The binder covered the N-terminal end of a bacterial resolvase HTH domain-containing protein, a surface of largely nonpolar helices bordered by loops and charged side chains. All structures and changes in binding described here were predicted by computation, and none was measured.

Target sequence: MTPQEAKTILDFLADGVNPETGEVLSGQNLYNQPRIIRALFLASSALEVRTRKEMKKKGLPANAGKPWSEEEDNRLLAAYDGGLPIPELAEAHGRTRSAISSRLVKFGRLEEDAAVSRRA

Starting binder sequence: PGFKSPEDVIRAVDKIYELAEKEGLDPSVAALMIIVAVLSYQAKTDPSLRGILTSAREELAEVLAEFEREKANQ

Predicted complex (target, then binder):
């Protein structure tokens, strides 16, 4: 069970809804209690924070290792030619800085030596 | 744990937050304990929740075992 899955379950429970079926839960007296409402809210917030931390700790951008499409290549080149620096390109494309530099070298926007120097 | 009334769940939730503050539990661990408490109560009347409850208990057991190992190393 991931923190994101756990947060989804908590959000359904806070609404008094069965997270498996989508139907209204029986025993609604529990979900009207101020202590329970506050506890479920705090728990959901904690899991949101944990989810953000785990994404940062894993260190892998969302698209790392995925093949490049022509559409994504065009977005990369347009943004680079528009002056976006490599760290921002990496974030925008969900890829490592090394992947961005290598792709720009392939399209002739960077020289091989400059790309290596920036990755160090 | 098995709960017979909403009041039992409320007491468990209060105890979970007290324990988390006292022992320095990660807030996400406390959240998982709350999921188990609420589902333990709700699954008594809704068997469709038993799969999610089992998964939450297994995850909680793993996380608590890790916490106890870290605490023992201090």
């Amino acid at each position: 069970m991931t923190p994101q899955e756990a947060k989804t379950i908590l959000d359904f429970l806070a609404d008094g809804v069965n997270p498996e079926t989508g139907e209204v839960l029986s025993g609604q007296n529990l979900y009207n209690q101020p202590r329970i409402i506050r506890a479920l809210f705090l728990a959901s917030s904690a899991l949101e924070v944990r989810t953000r931390k785990e994404m940062k700790k894993k260190g892998l951008p969302a698209n790392a290792g995925k093949p490049w499409s022509e559409e994504e290549d065009n977005r990369l080149l347009a943004a680079y030619d528009g002056g976006l620096p490599i760290p921002e390109l990496a974030e925008a494309h969900g890829r490592t800085r090394s992947a961005i530099s290598s792709r720009l070298v392939k399209f002739g926007r960077l020289e091989e030596d400059a790309a290596v120097s920036r990755r160090a | 744990p098995g709960f017979k009334s909403p009041e039992d769940v409320i007491r468990a939730v209060d105890k979970i937050y007290e324990l988390a503050e006292k022992e320095g539990l990660d807030p996400s661990v406390a959240a998982l304990m709350i999921i188990v408490a609420v589902l333990s109560y709700q699954a008594k009347t809704d068997p469709s929740l038993r799969g999610i409850l089992t998964s939450a208990r297994e995850e909680l057991a793993e996380v608590l075992a890790e916490f106890e190992r870290e605490k023992a190393n201090q």

The binder had three helices, and every edit was made to it. Each step was built on the running best and compared with it.

Step 1, Asp14Asn, Leu39Ile and Ser48His, was predicted to weaken binding. Asp14 had formed a salt bridge with target Arg35, Leu39 had rested on target Leu13, and Ser48 had hydrogen-bonded to target Asn18. The variant could not be placed reliably, so the lost charge was only one possible cause. The starting design stayed.

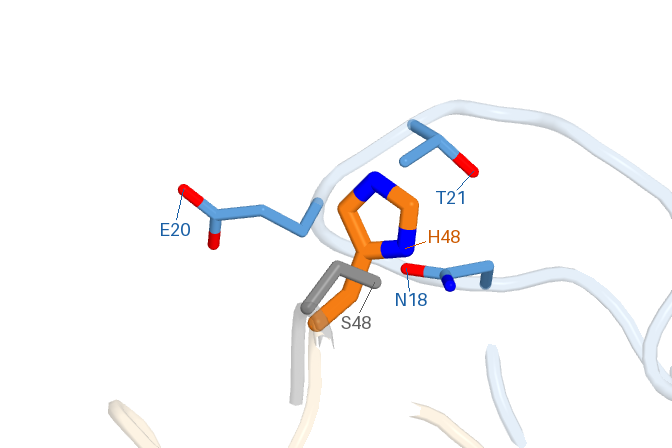
Ser48His laid onto the earlier pose near target Asn18, Glu20 and Thr21, with the old side chain gray, the new one orange and the target blue. Each close-up shows one of several predicted models, with close polar atoms joined by dashes; a bond that most other predictions lack is treated as absent in the text.

Step 2, Ile10Glu and Leu32Phe, outperformed the start in silico and became the running best. In the first helix, Glu10 still touched target Gln33 and Ile36, though no longer Arg35. In the second, Leu32 had only grazed target Met1, whereas Phe32 lay against Met1, Ala6 and Leu47. The ring may have filled this nonpolar patch better, but neither edit was tested alone.

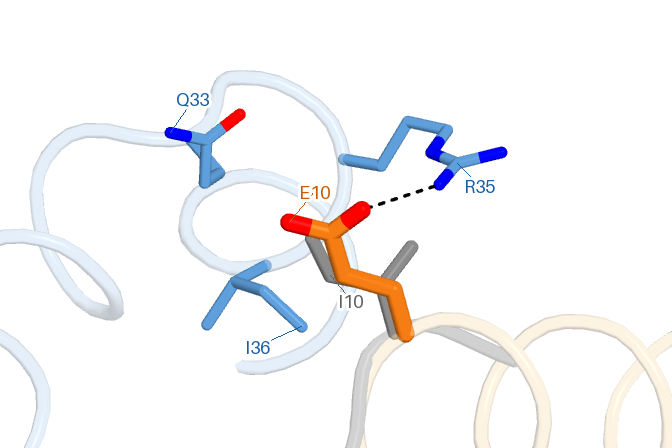
Ile10Glu beside target Gln33, Arg35 and Ile36.

In step 3, Tyr17Met, Ser28Gln and Glu59Ile made predicted binding far weaker and were dropped. Tyr17 had covered target Ala39, Ser28 had hydrogen-bonded to target Arg50, and Glu59 had touched target Met1. No dependable complex emerged; the longer glutamine may have fitted poorly where serine sat.

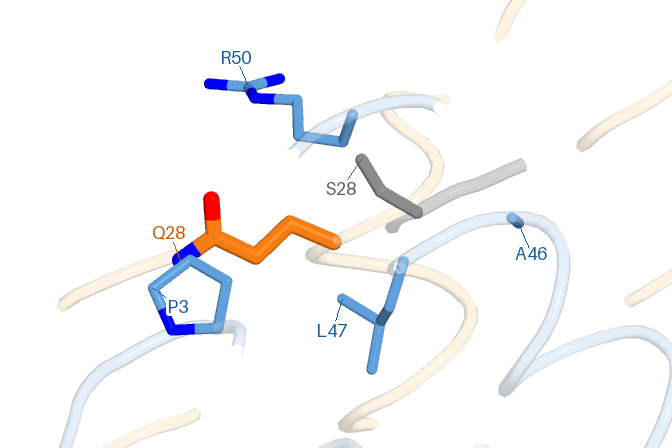
Ser28Gln with target Pro3, Ala46, Leu47 and Arg50.

Step 4 combined Val13Ile, Ile35Leu and Gln42Leu, was predicted to be highly deleterious, and was discarded. Val13 had brushed target Ile36 and Ala39, and Ile35 had met target Ala6 and Leu10. Gln42 had hydrogen-bonded to target Tyr31 and the Ser26 backbone, which a leucine side chain cannot do. The new contacts could not be established.

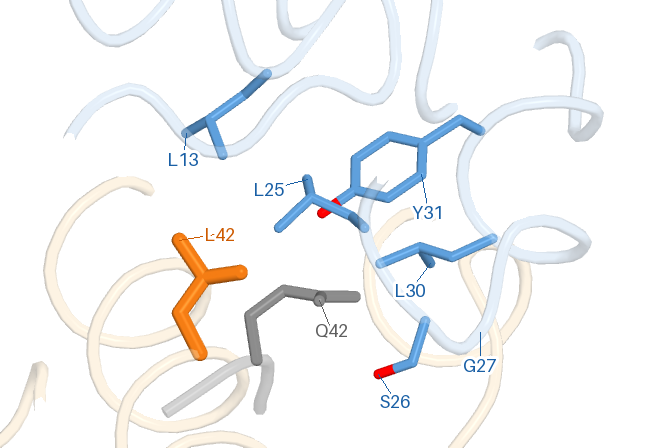
Gln42Leu laid onto the earlier pose near target Leu25, Ser26, Leu30 and Tyr31.

With Glu10Ala, Val13Thr and Val38Gln, step 5 underperformed badly in silico and was not kept. Its pose was uncertain. Alanine shortened the side chain facing target Gln33 and Ile36, while the other edits put polar groups near target Ile36 and Tyr31, where burying them was plausibly costly.

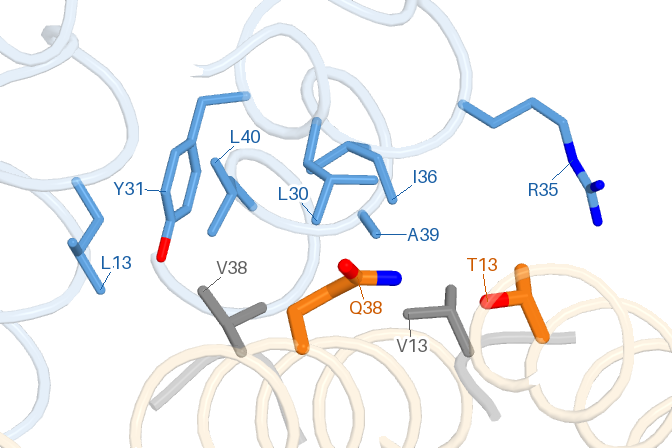
Val38Gln and Val13Thr among target Tyr31, Ile36, Ala39 and Leu40.

Step 6, Val13Ile and Asp46His, was predicted to weaken binding greatly, so the running best stood. Asp46, in a binder loop, had hydrogen-bonded to target Ser26. With no trustworthy pose, a change there could not be separated from the extra bulk at position 13.

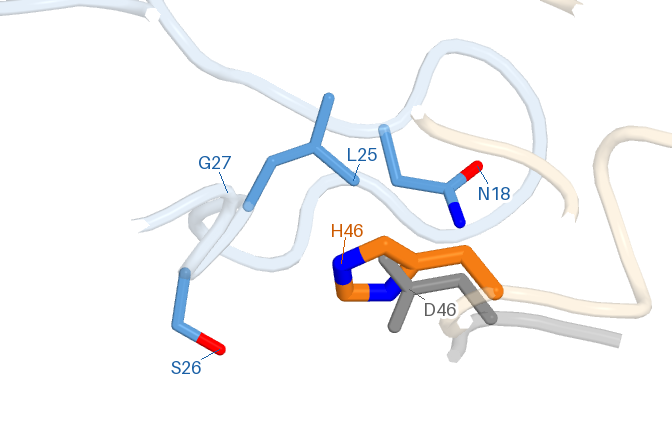
Asp46His near target Asn18, Leu25, Ser26 and Gly27.

Tyr17Phe, Pro27Gln and Glu66Leu, in step 7, were predicted to be very damaging and were set aside. Tyr17 had lain on target Ala39, and Pro27 had skimmed target Ala46. The variant's placement was unresolved, but leucine could not have kept the salt bridge from Glu66, in the third helix, to target Arg50.

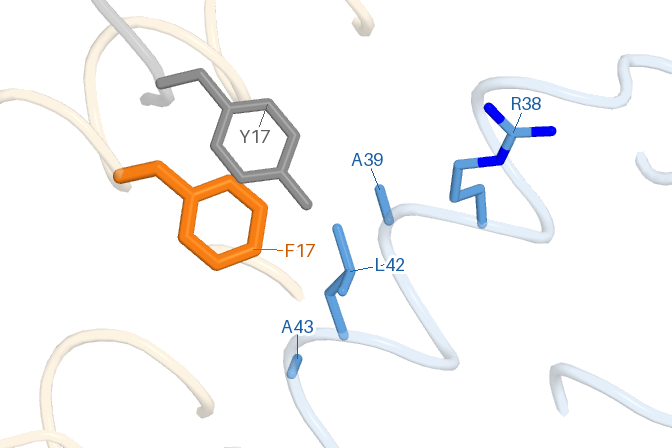
Tyr17Phe beside target Arg38, Ala39, Leu42 and Ala43.

Step 8 made Val13Ile, Ile35Leu, Tyr41Phe and Gln42Leu, was predicted to strengthen binding, and became the running best. Ile13 sat more fully against target Ile36 and Ala39, and Leu35 kept target Ala6 and Leu10. Leu42 gave up the glutamine's hydrogen bonds and joined Phe41 on target Leu30. Elsewhere, binder Ile34 gained target Ala39 and Ala43, and binder Val38 gained target Leu40, while the Tyr17 contact and the Asp46 hydrogen bond faded.

Only Tyr41Phe distinguished this variant from step 4, so removing that hydroxyl was decisive in this combination. It may have suited a more nonpolar environment, although both rings touched the same target leucine.

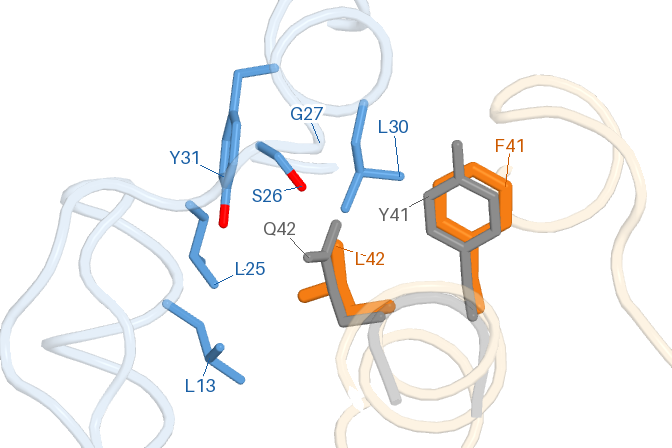
Gln42Leu and Tyr41Phe near target Leu25, Ser26, Leu30 and Tyr31.

After Glu7Leu, Leu35Ala and Thr45Ile in step 9, predicted binding was much weaker, and none was retained. Glu7 had hydrogen-bonded to target Gln33, while Thr45 had no lasting partner. Alanine at 35 probably left a gap over target Ala6 and Leu10, though no reliable structure showed it.

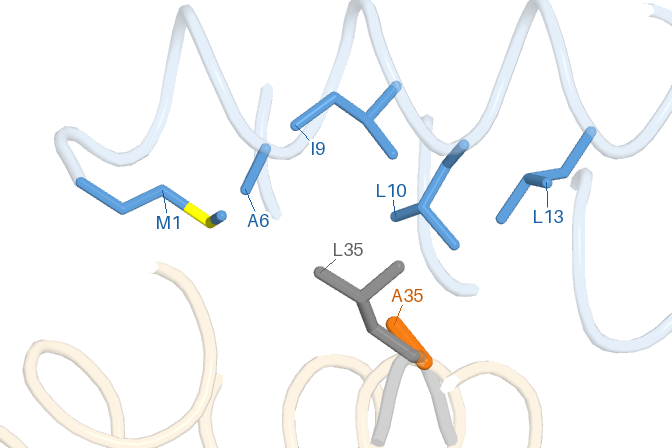
Leu35Ala laid onto the earlier pose by target Ala6, Ile9, Leu10 and Leu13.

Step 10, Pro27Asp, Leu49Glu and Glu66Gln, underperformed by a wide margin in silico and was dropped. The pose was doubtful. The edits put charge near target Ala46 and on the Leu49 contact with target Pro19, and removed the charge paired with target Arg50. Any of these could have contributed.

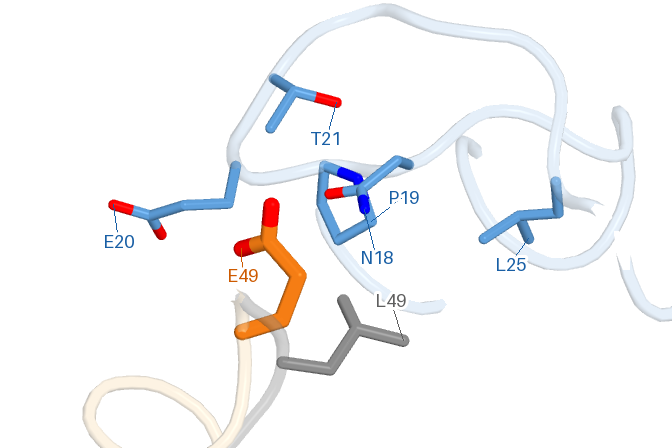
Leu49Glu laid onto the earlier pose near target Asn18, Pro19 and Glu20.

Step 11 introduced Ile13Val, Pro27Trp and Glu59Phe, which together were predicted to be strongly deleterious and were not adopted. Valine trimmed the side chain covering target Ile36 and Ala39, and large rings arrived near target Ala46 and Met1. Crowding was conceivable, but no convincing arrangement was found.

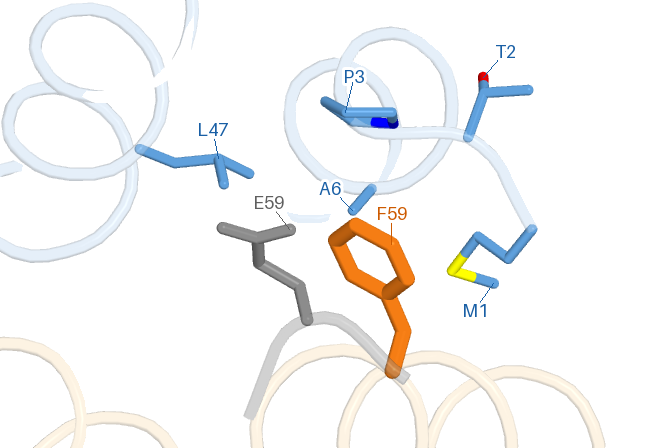
Glu59Phe near target Met1, Thr2, Pro3, Ala6 and Leu47.

Ala37Val, Gly51Arg and Ile52Leu were predicted to be beneficial in step 12 and were carried forward. Leu52 met target Ile9, Pro19 and Glu20, as isoleucine had, and positions 37 and 51 had no persistent target partner before or after. The contacts did not explain the gain, though replacing glycine may have steadied the third helix.

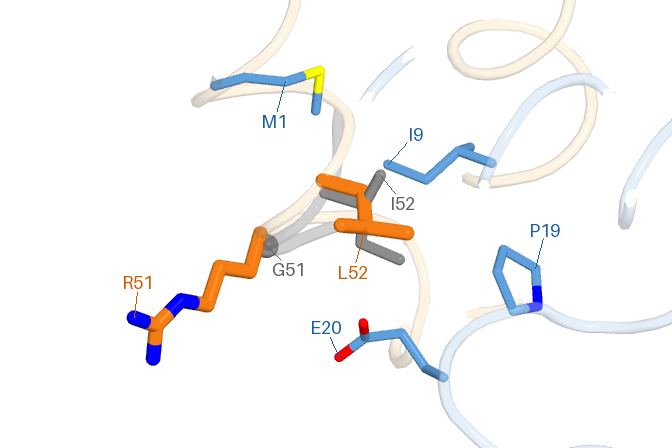
Ile52Leu and Gly51Arg with target Met1, Ile9, Pro19 and Glu20.

For step 13, Asp26Gln, Ser55Trp and Ala56Met, predicted binding was far weaker, leaving the running best unchanged. Asp26 had made no regular target contact, but the small Ser55 and Ala56 had both adjoined target Met1. Their replacements may have been too bulky, an inference without a firm pose to support it.

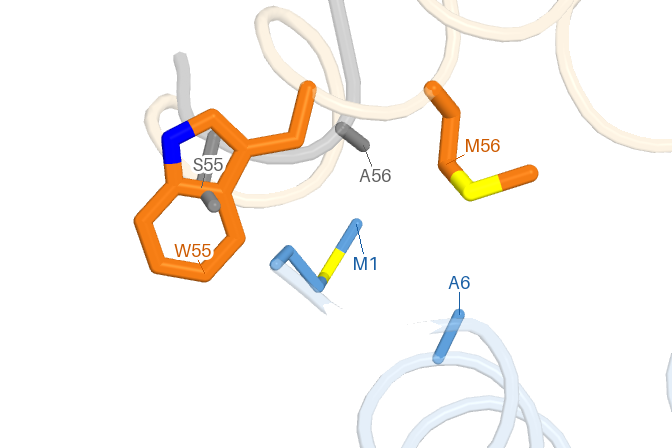
Ser55Trp and Ala56Met beside target Met1 and Ala6.

Step 14, Tyr17Phe, Ser48Glu and Leu64Tyr, was predicted to be advantageous and became the running best. Phe17 settled on target Ala39, which the tyrosine had by then only brushed. Glu48 kept the hydrogen bond to target Asn18 and also reached Glu20 and Thr21, while position 64 stayed off the interface. Binder Asp46 traded its bond to target Asn18 for bonds to Ser26 and contact with Leu25. Closer fit at these sites may have helped, but no single edit could be credited.

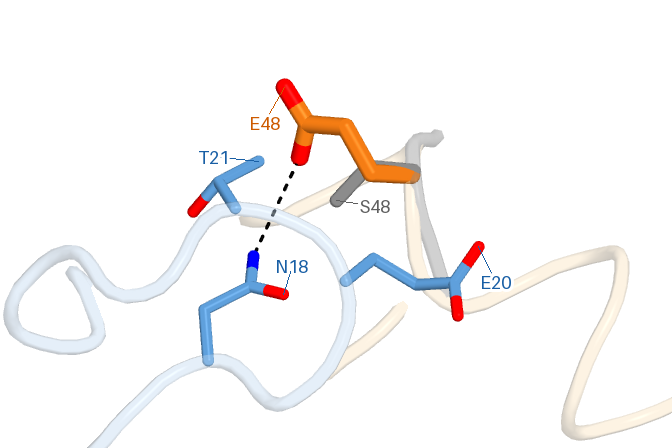
Ser48Glu beside target Asn18, Glu20 and Thr21.

Step 15, Phe32Trp, Ile34Ala and Leu35Glu, was predicted to weaken binding severely and was discarded. Phe32 had covered target Pro3, Ala6 and Leu47, Ile34 target Ala39 and Ala43, and Leu35 target Ala6 and Leu10. Enlarging, shrinking and charging these side chains probably disrupted the nonpolar core of the interface, and no credible pose remained.

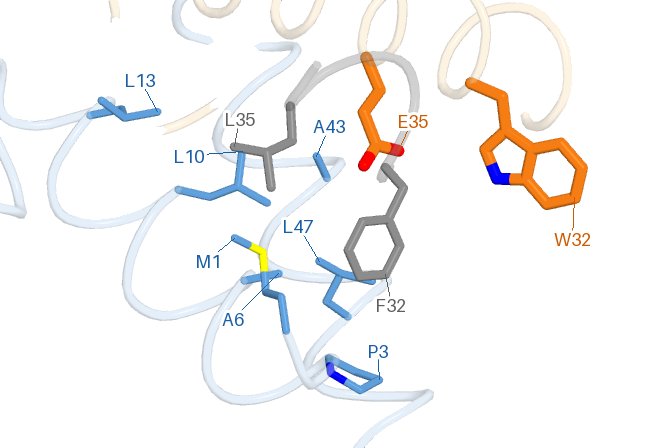
Phe32Trp and Leu35Glu laid onto the earlier pose near target Pro3, Ala6, Leu10 and Leu47.

In step 16, Asp46His and Ser55Glu were predicted to be roughly neutral and were not kept. His46 lost the hydrogen bonds to target Ser26 but touched Leu25 and Gln28. Glu55 stayed against target Met1 without serine's bond to its backbone, and binder Leu49 gained target Glu20. Those hydrogen bonds therefore seemed replaceable here, unlike what step 6 alone might have suggested.

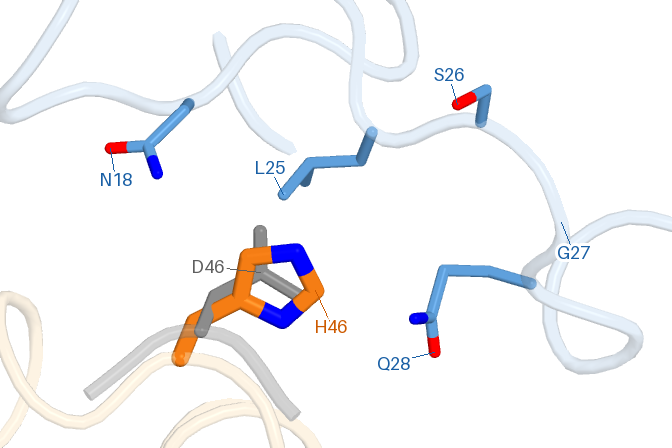
Asp46His near target Leu25, Ser26, Gly27 and Gln28.

The best design overall came from step 14. It held the edits of steps 2, 8, 12 and 14, and its predicted binding was far stronger than the start's.

Final binder sequence: PGFKSPEDVERAIDKIFELAEKEGLDPSVAAFMILVVVLSFLAKTDPELRRLLTSAREELAEVYAEFEREKANQ

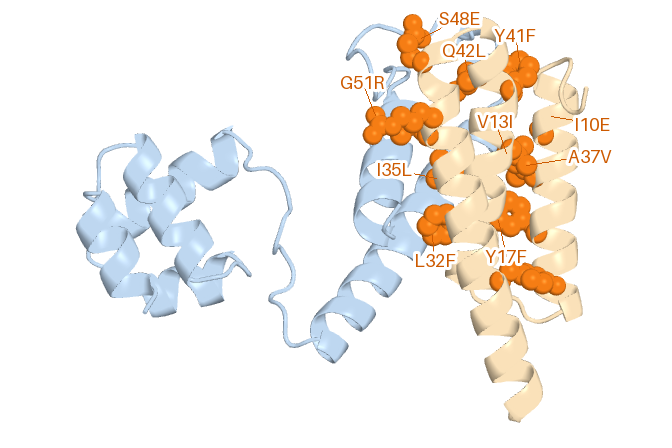
The final complex, with the target pale blue, the binder pale orange and side chains that differ from the start as orange spheres.

The predictions favored a nonpolar second helix: binder Phe32 and Leu35 over target Ala6, Leu10 and Leu47, Ile34 on target Ala39 and Ala43, Val38 and Leu39 on target Leu40 and Leu13, and Phe41 and Leu42 on target Leu30. Phenylalanine over tyrosine at 41 was the only preference isolated. Alongside, binder Ile13 and Phe17 covered target Ile36 and Ala39, and Leu49 and Leu52 covered target Pro19.

At the rim, the favored design offered complementary polar groups: binder Glu10 and Asp14 to target Arg35, Glu66 and Ser28 to target Arg50, Glu48 to target Asn18, and Arg51, in the final model, to target Glu20. The predictions disfavored combinations that shrank the nonpolar side chains or made them polar, removed the acids at binder positions 14 or 66, or placed large rings beside target Met1.